A phenylalanine on a helix near the target's C-terminus marks one end of this site, which runs across a hydrophobic patch to a strand edge lined with charged residues. The target is a type II toxin-antitoxin system PemK/MazF family toxin from Pseudomonadota, and the binder is a 68-residue minibinder. All structures and binding effects here are computed, not measured.

Target sequence: MRWWPEPMAGDIAWCHFPDNVHPKPKPRPALIILTKEDDEGRIFVSVAYGTSQKTDRLYRGEFRVTKGEHPAAYASAGLSYDTKFDLSKTLDLPYNDDYFSVPNHAPHGQIPKLGTLHPSMVRIAAAAFAATRKQA

Starting binder: KIKRIRVKFPPFDDPDEEIIYNLYYLALAAALASKDGDDEEIEEFLEEYAEQYDIDYEEVKEAFRKLQ

The predicted pose of the binder on its target:
């Protein structure tokens, strides 16, 4: 088991989201929002799930990065498909090779990184999170 | 085991983009952390990283408040 080094804020990681059905689910883009470090220097991340499914519809807490609407952000995030992220559902995961793998072609070397959330999208991501809080 | 919340910002070529990114991302990270953390821990996180990255503390507090 390999623990990955601390990611940078807004990294888009290549994540095997647990689903209780498959032993190793197919990886998806994950937006890293928060990083935590334990006493032994091990890194844990809070991530928002990314999906290429139904990106033409956004529910509360979601925002999207598409090639047509946000070409620079799409490229910066290292996406192969239009993708939406759900800020209403975040997951805490150990930042290790049980949950995160190096993407094909290792675009950022031997780390599980696709890209980075572009600065043009950070206020949009924050607004998506805020939308999840206003109904509480 | 105690897990300390952290942020490490990437370098940006454009200083205006850097300011916006760091401000809103720090606020967003703090807002997510506040779902589970105590208020003192979150305040210390905001203050520490605003100082470290030269982010206007009053602006990031306001951005954080708006995410509550």
């Amino acid at each position: 088991m390999r623990w990955w080094p601390e990611p940078m804020a807004g990294d888009i990681a290549w994540c095997h989201f647990p689903d209780n059905v498959h032993p190793k689910p197919k990886p998806r883009p994950a937006l890293i929002i928060l990083t935590k470090e334990d006493d032994e220097g091990r890194i844990f991340v809070s991530v928002a799930y990314g999906t290429s499914q139904k990106t033409d519809r956004l529910y509360r807490g979601e925002f999207r990065v598409t090639k047509g609407e946000h070409p620079a952000a799409y490229a910066s995030a290292g996406l192969s498909y239009d993708t939406k992220f759900d800020l209403s559902k975040t997951l805490d995961l150990p930042y290790n090779d049980d949950y995160f793998s190096v993407p094909n072609h290792a675009p950022h070397g031997q780390i599980p990184k696709l890209g980075t959330l572009h600065p043009s999208m950070v206020r949009i991501a924050a607004a998506a999170f805020a939308a999840t809080r206003k109904q509480a | 085991k105690i897990k300390r919340i952290r942020v490490k910002f990437p370098p940006f070529d454009d200083p205006d983009e850097e300011i916006i990114y760091n401000l809103y991302y720090l606020a967003l990270a703090a807002a997510l952390a506040s779902k589970d953390g105590d208020d003192e821990e979150i305040e210390e996180f905001l203050e520490e990283y605003a100082e470290q990255y030269d982010i206007d503390y009053e602006e990031v507090k306001e951005a954080f408040r708006k995410l509550q």

The binder's first strand pairs with the backbone of target Thr35 and Glu37. Its first helix lies across target Ala9, Ile33, Val122 and that phenylalanine, Phe129, while its third helix reaches target Ala126 and Ala130. Each trial edits the incumbent, the best binder so far, so every replaced residue is the binder's.

Trial 1 puts glutamate in place of Lys3, valine in place of Ile5, tryptophan in place of Phe9 and methionine in place of Leu67. On the target, Lys3 touches Lys36, Asp38 and Phe44; Ile5 touches Leu34 and Lys36; Phe9 meets Ala9; and Leu67 covers Ala126 and Ala130. These edits are predicted to yield a far looser binder. No reliable pose emerges, so the cause is uncertain, though glutamate beside target Asp38 may be repelled.

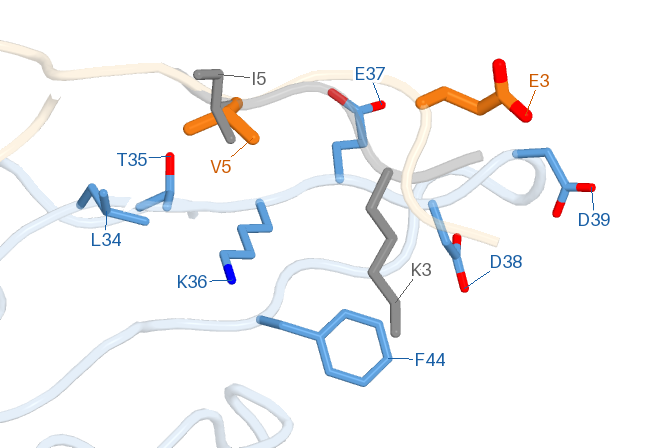
Glutamate in place of Lys3 and valine in place of Ile5 near target Leu34, Lys36, Asp38 and Phe44, with old side chains gray, new ones orange and target residues blue. Throughout, dashed lines are the polar contacts of just the one model drawn; the text goes by what most predictions agree on, which may be fewer bonds.

Trial 2 puts tyrosine in place of Arg4, arginine in place of Ile20, leucine in place of Ala33 and methionine in place of Leu67. Arg4 pairs with the backbone of target Glu37, Ile20 grazes target Val122 and Arg123, Ala33 meets target Leu34, and Leu67 covers the target's helical alanines. After the edits, predicted affinity is much lower. Arg20 finds no steady partner, the other replacements keep their contacts, and binder Ile5 leaves target Leu34 and Lys36. Repulsion from target Arg123 and a shifted strand may both contribute.

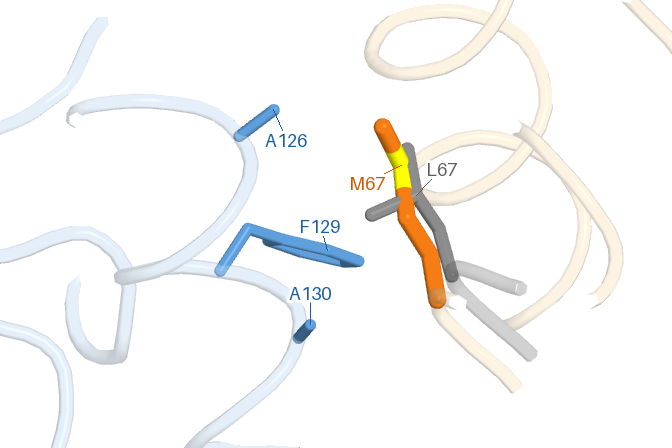
Methionine in place of Leu67, with target Ala126, Phe129 and Ala130.

Trial 3 tests isoleucine in place of Arg4, methionine in place of Phe12, lysine in place of Ala29 and asparagine in place of Lys66. Arg4 pairs with target Glu37 and Phe12 rests on target Pro119, while Ala29 skims target Ile33 and Leu34, and Lys66 target Ala130. In silico, affinity declines sharply relative to the incumbent. The binder cannot be placed confidently. One suspect is Lys29, a long, charged side chain facing hydrophobic residues.

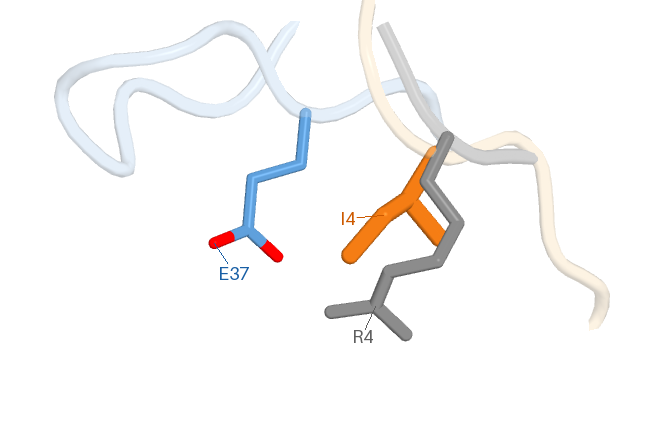
Isoleucine in place of Arg4, with target Glu37.

Trial 4 puts tyrosine in place of Arg4, lysine in place of Arg6 and isoleucine in place of Pro10. Arg4 pairs with target Glu37, Arg6 pairs with target Thr35 and forms salt bridges to Glu6 and Glu37, and Pro10 touches target Met8. With these edits, modelled binding is much weaker than the incumbent's. The backbone pairing, salt bridges and Met8 contact all survive, so the contacts do not explain the drop.

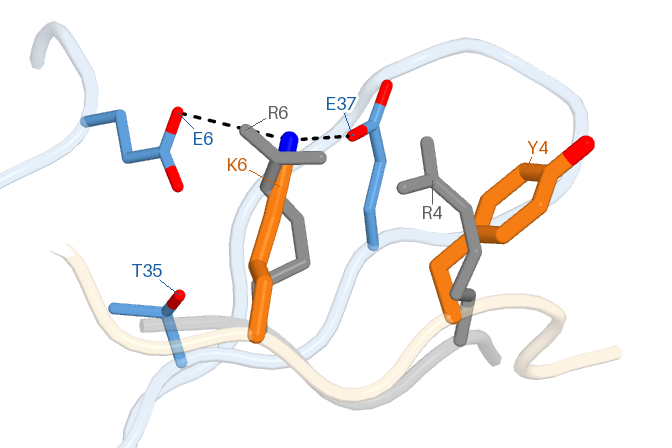
Lysine in place of Arg6 and tyrosine in place of Arg4, with target Glu6, Thr35 and Glu37.

Trial 5 puts asparagine in place of Ile2, phenylalanine in place of Ile5 and glycine in place of Leu28. Ile2 brushes target Glu37 through Asp39, Ile5 lies against target Leu34 and Lys36, and Leu28 spans target Ile33 and Phe129. Against the incumbent, the variant ranks far lower for predicted binding. There is no dependable pose. Glycine removes hydrophobic surface and may loosen the helix, while phenylalanine may crowd the strand.

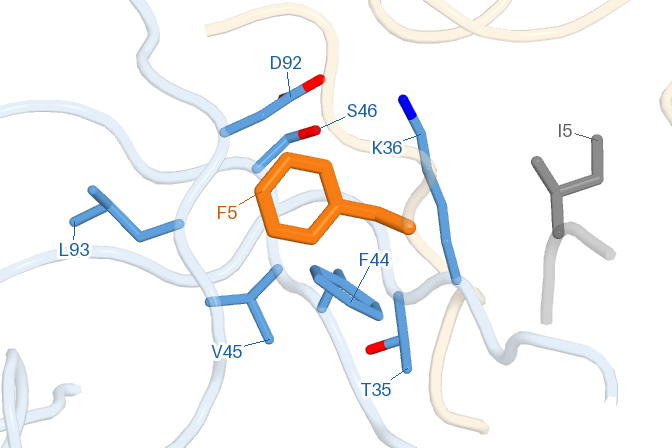
Phenylalanine in place of Ile5, laid onto the incumbent's pose near target Lys36, Phe44 and Ser46.

Trial 6 tests methionine in place of Arg4, arginine in place of Leu67 and glutamate in place of Gln68. Arg4 pairs with target Glu37, Leu67 covers target Ala126 and Ala130, and Gln68 just reaches target Arg133. Computed affinity versus the incumbent: far lower. The pose is unresolved, but a charged arginine plausibly suits the small nonpolar alanine patch poorly.

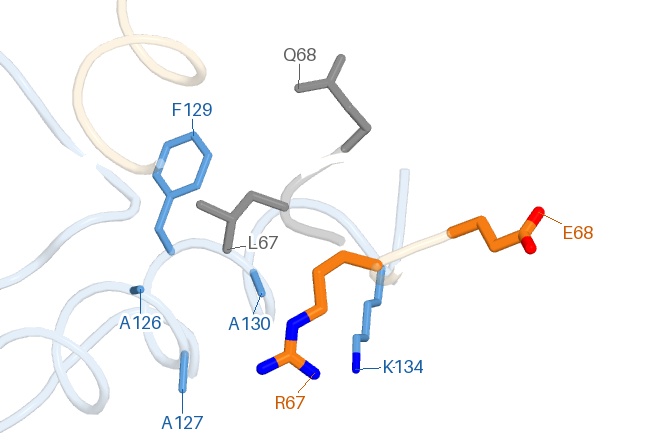
Arginine in place of Leu67 and glutamate in place of Gln68, laid onto the incumbent's pose near target Ala126, Ala130 and Lys134.

Trial 7 edits the same positions, with the same original contacts: histidine in place of Arg4, valine in place of Leu67 and isoleucine in place of Gln68. The edits are expected to yield a looser binder. His4 keeps the backbone pairing, Ile68 stays peripheral, and Val67 trades target Ala126 for Phe129. Binder Tyr21 also loses its hydrogen bond to target Leu117. The shorter, branched valine may cover the alanines less well.

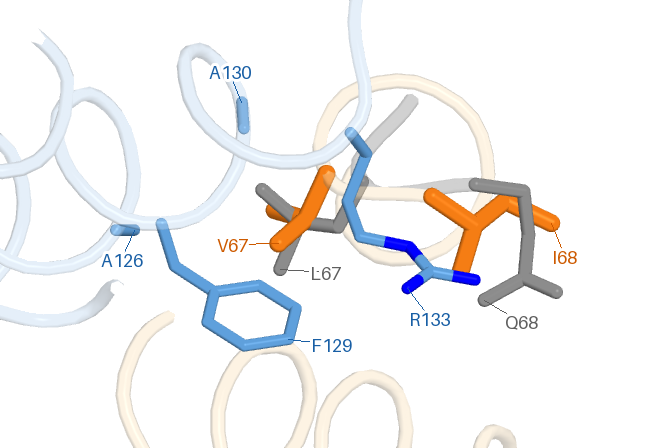
Valine in place of Leu67 and isoleucine in place of Gln68, with target Ala126, Phe129, Ala130 and Arg133.

Trial 8 puts leucine in place of Lys3, isoleucine in place of Val7, glutamate in place of Ile20 and leucine in place of Lys35. Lys3 lies on target Lys36, Asp38 and Phe44, and Lys35 on target Phe129. Val7 only brushes target Glu6 and Ala9, and Ile20 target Val122 and Arg123. After the edits, predicted affinity is higher, and all four carry forward.

Both leucines keep the lysines' contacts, Ile7 settles against target Ala9, and Glu20 forms a salt bridge with target Arg123, which also gains a hydrogen bond to binder Tyr24. Charge pairing and nonpolar side chains beside the target's phenylalanines probably help, although no edit is isolated.

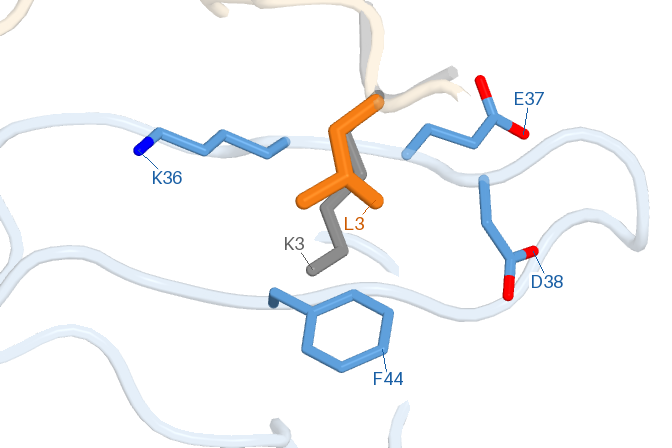
Leucine in place of Lys3, with target Lys36, Asp38 and Phe44.

Trial 9 tests tyrosine in place of both Arg4 and Arg6, and valine in place of Tyr24. Both arginines now form salt bridges to target Glu37, Arg6 also bridges to target Glu6, and Tyr24 hydrogen-bonds to target Arg123. In silico, affinity declines relative to the incumbent. Backbone pairing persists, but those salt bridges and the hydrogen bond disappear, and binder Leu3 leaves target Lys36 and Phe44. Losing positive charge beside the glutamates is a likely cost.

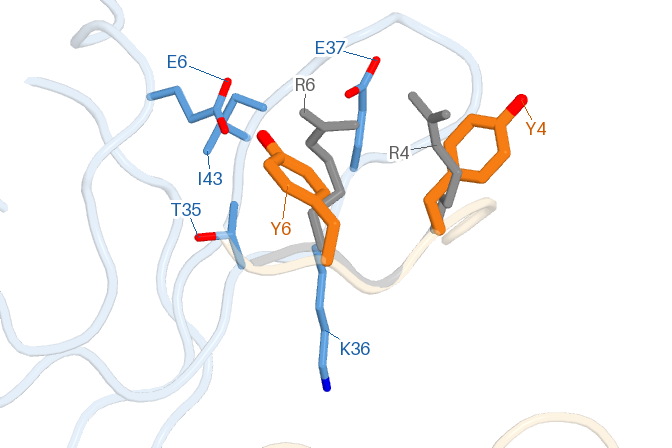
Tyrosine in place of Arg6 and of Arg4, with target Glu6, Thr35, Glu37 and Ile43.

Trial 10 puts isoleucine in place of Leu3, glutamine in place of Arg4, phenylalanine in place of Leu32 and tyrosine in place of Phe45. On the target, Leu3 touches Lys36, Asp38 and Phe44; Arg4 engages Glu37; Leu32 sits among Ile33, Thr90 and Phe129; and Phe45 grazes Leu34. With these edits, modelled binding is about the same, and the incumbent stays. Phe32 adds target Leu34 and Ser46, while Ile3 loses target Phe44 and Gln4 keeps only the backbone pairing. Gains and losses may cancel.

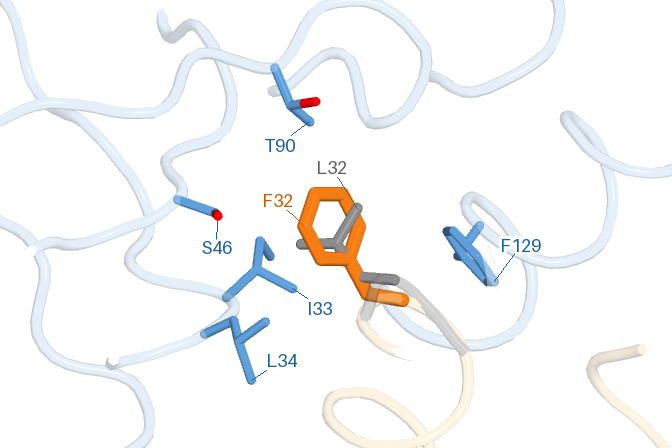
Phenylalanine in place of Leu32, with target Ile33, Leu34, Ser46, Thr90 and Phe129.

Trial 11 puts phenylalanine in place of Ile5, alanine in place of Lys8 and threonine in place of Leu28. Ile5 touches target Leu34 and Lys36, Lys8 lies along target Glu6 and Met8 and pairs with the Ala9 backbone, and Leu28 spans target Ile33 and Phe129. Against the incumbent, the variant ranks far lower for predicted binding. No trustworthy pose results. Trial 5 also changes positions 5 and 28 together, which suggests that at least one needs its aliphatic side chain.

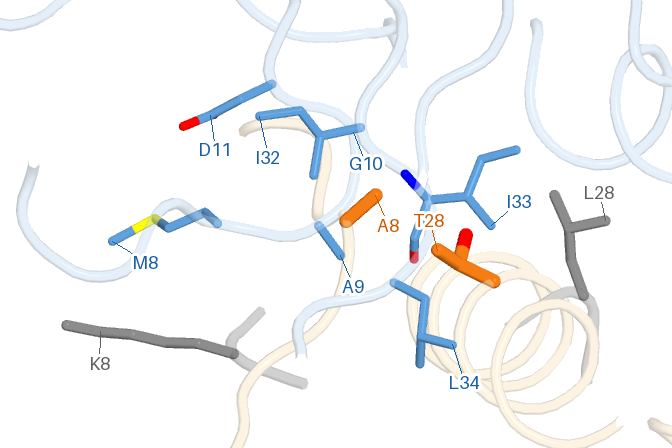
Alanine in place of Lys8 and threonine in place of Leu28, laid onto the incumbent's pose near target Met8, Ala9 and Ile33.

Trial 12 tests lysine in place of Arg6, phenylalanine in place of Tyr21 and valine in place of Leu32. Arg6 bridges target Glu6 and Glu37. Tyr21 sits among target Ala9, Pro119 and Val122, hydrogen-bonding to the Ala9 backbone, and Leu32 touches target Ile33, Thr90 and Phe129. Computed affinity versus the incumbent: higher, and all three edits carry forward.

Lys6 keeps the salt bridges, Phe21 keeps the ring contacts without the hydrogen bond, and Val32 adds target Leu34. Perhaps the hydroxyl does not repay the cost of leaving water, or valine fits more comfortably, but the credit cannot be divided.

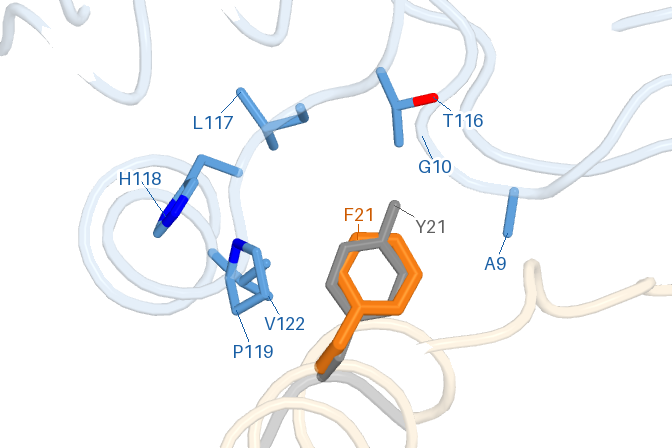
Phenylalanine in place of Tyr21, with target Ala9, Pro119 and Val122.

Trial 13 puts arginine in place of Lys6, valine in place of Tyr24 and lysine in place of Glu48. Lys6 bridges target Glu6 and Glu37, Tyr24 lies on target Val122 and Arg123, and Glu48 has no lasting target contact. The edits are predicted to yield a binder equivalent to the incumbent, which stays. Arg6 keeps the bridges, Val24 keeps the packing but drops the hydrogen bond to target Arg123, and Lys48 remains unengaged. Either basic residue seems to serve at position 6, and the loss in trial 9 now looks more attributable to its tyrosines.

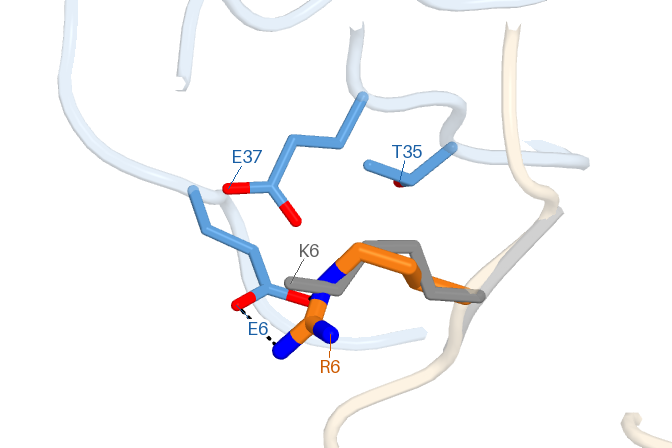
Arginine in place of Lys6, with target Glu6, Thr35 and Glu37.

Trial 14 puts tyrosine in place of Pro10, histidine in place of Phe12 and methionine in place of Lys66. Pro10 touches target Met8, Phe12 rests on target Pro119, and Lys66 skims target Ala130. With these edits, modelled binding is about the same, and none is kept. Tyr10 adds target Thr116 and hydrogen-bonds to target Asp11 and Lys113, while His12 loses target Pro119. The loop may simply exchange one foothold for another.

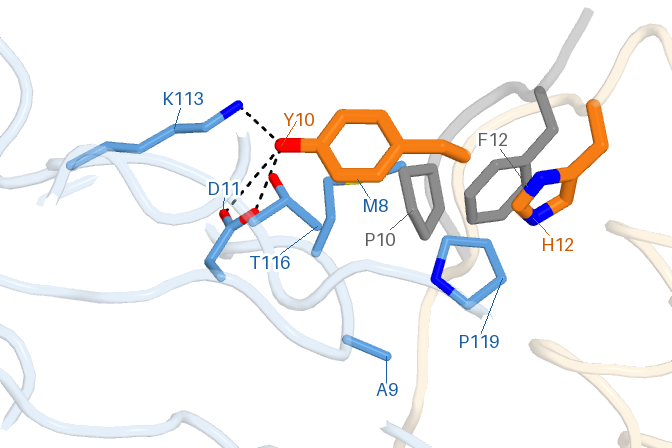
Tyrosine in place of Pro10 and histidine in place of Phe12, with target Met8, Asp11, Lys113 and Pro119.

Trial 15 tests methionine in place of Phe12, glutamine in place of Glu20 and alanine in place of Leu67. The old residues engage target Pro119, Arg123 and Ala126, respectively. Against the incumbent, the variant ranks lower for predicted binding. Met12 holds its contact, but Gln20 gives up the salt bridge and Ala67 scarcely reaches the target helix. Either loss could account for the decline.

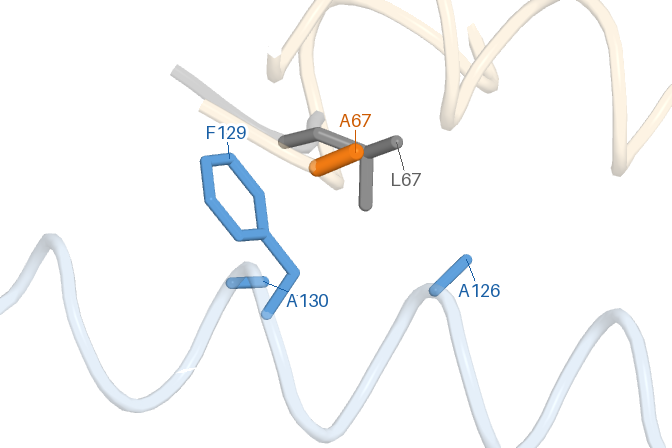
Alanine in place of Leu67, with target Ala126, Phe129 and Ala130.

Trial 16 puts valine in place of Pro11, tryptophan in place of Phe21 and glutamate in place of Gln68. Pro11 touches target Met8, Phe21 sits among target Ala9, Pro119 and Val122, and Gln68 grazes target Arg133. In silico, affinity is on par with the incumbent, which stays. Trp21 trades target Ala9 for Gly10, Leu117 and His118, while binder positions 10 and 11 release target Met8. There appears to be room for a larger ring, with no net benefit in this combination.

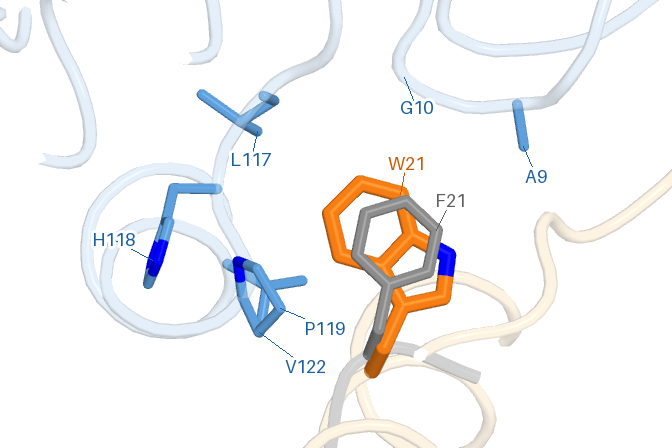
Tryptophan in place of Phe21, with target Ala9, Gly10, Leu117, His118, Pro119 and Val122.

Trial 17 puts leucine in place of each of Phe12, Ala29 and Val32. Phe12 rests on target Pro119, Ala29 on target Ile33, and Val32 on target Ile33, Leu34, Thr90 and Phe129. After the edits, predicted affinity is much lower. Leu29 adds target Leu34, but Leu32 loses target Ile33 and Thr90, and Leu12 hardly reaches target Pro119. Earlier incumbents carry Leu32, so added bulk at position 29, alone or beside that leucine, may be displacing the helix.

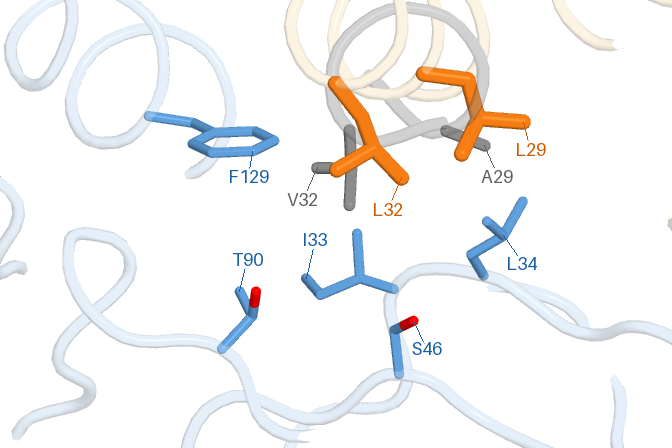
Leucine in place of Val32 and of Ala29, with target Ile33, Leu34, Thr90 and Phe129.

The best design overall comes from trial 12. It has a confidently modelled interface and is predicted to bind better than the start, from which it differs by Leu3, Lys6, Ile7, Glu20, Phe21, Val32 and Leu35.

Final binder: KILRIKIKFPPFDDPDEEIEFNLYYLALAAAVASLDGDDEEIEEFLEEYAEQYDIDYEEVKEAFRKLQ

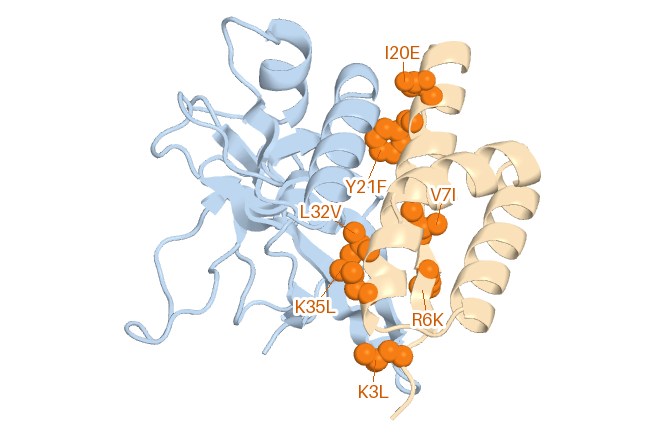
The whole final complex, with the target pale blue, the binder pale orange and side chains that differ from the start as orange spheres.

The predictions favor a binder that pairs a strand with target Thr35 and Glu37 and lays a hydrophobic helix face over target Ile33, Val122 and Phe129. Because edits come in groups, each positional preference is an inference. In and near the binder's strand, they favor aliphatic side chains at 3, 5 and 7, with lysine or arginine at 6 between target Glu6 and Glu37. On the first helix, they favor glutamate at 20 facing target Arg123, an aromatic ring at 21, a small alanine at 29, and hydrophobic residues at 28, 32 and 35 around target Phe129. Leucine at 67 suits the surface at target Ala126.

The predictions disfavor combinations that put like charges together at binder positions 3 or 20, strip the strand's positive charges, enlarge Ala29, replace Leu67, or enlarge Ile5 while shrinking Leu28. Extra contacts from larger rings at 10, 21 or 32 bring no predicted gain when other contacts are lost alongside them.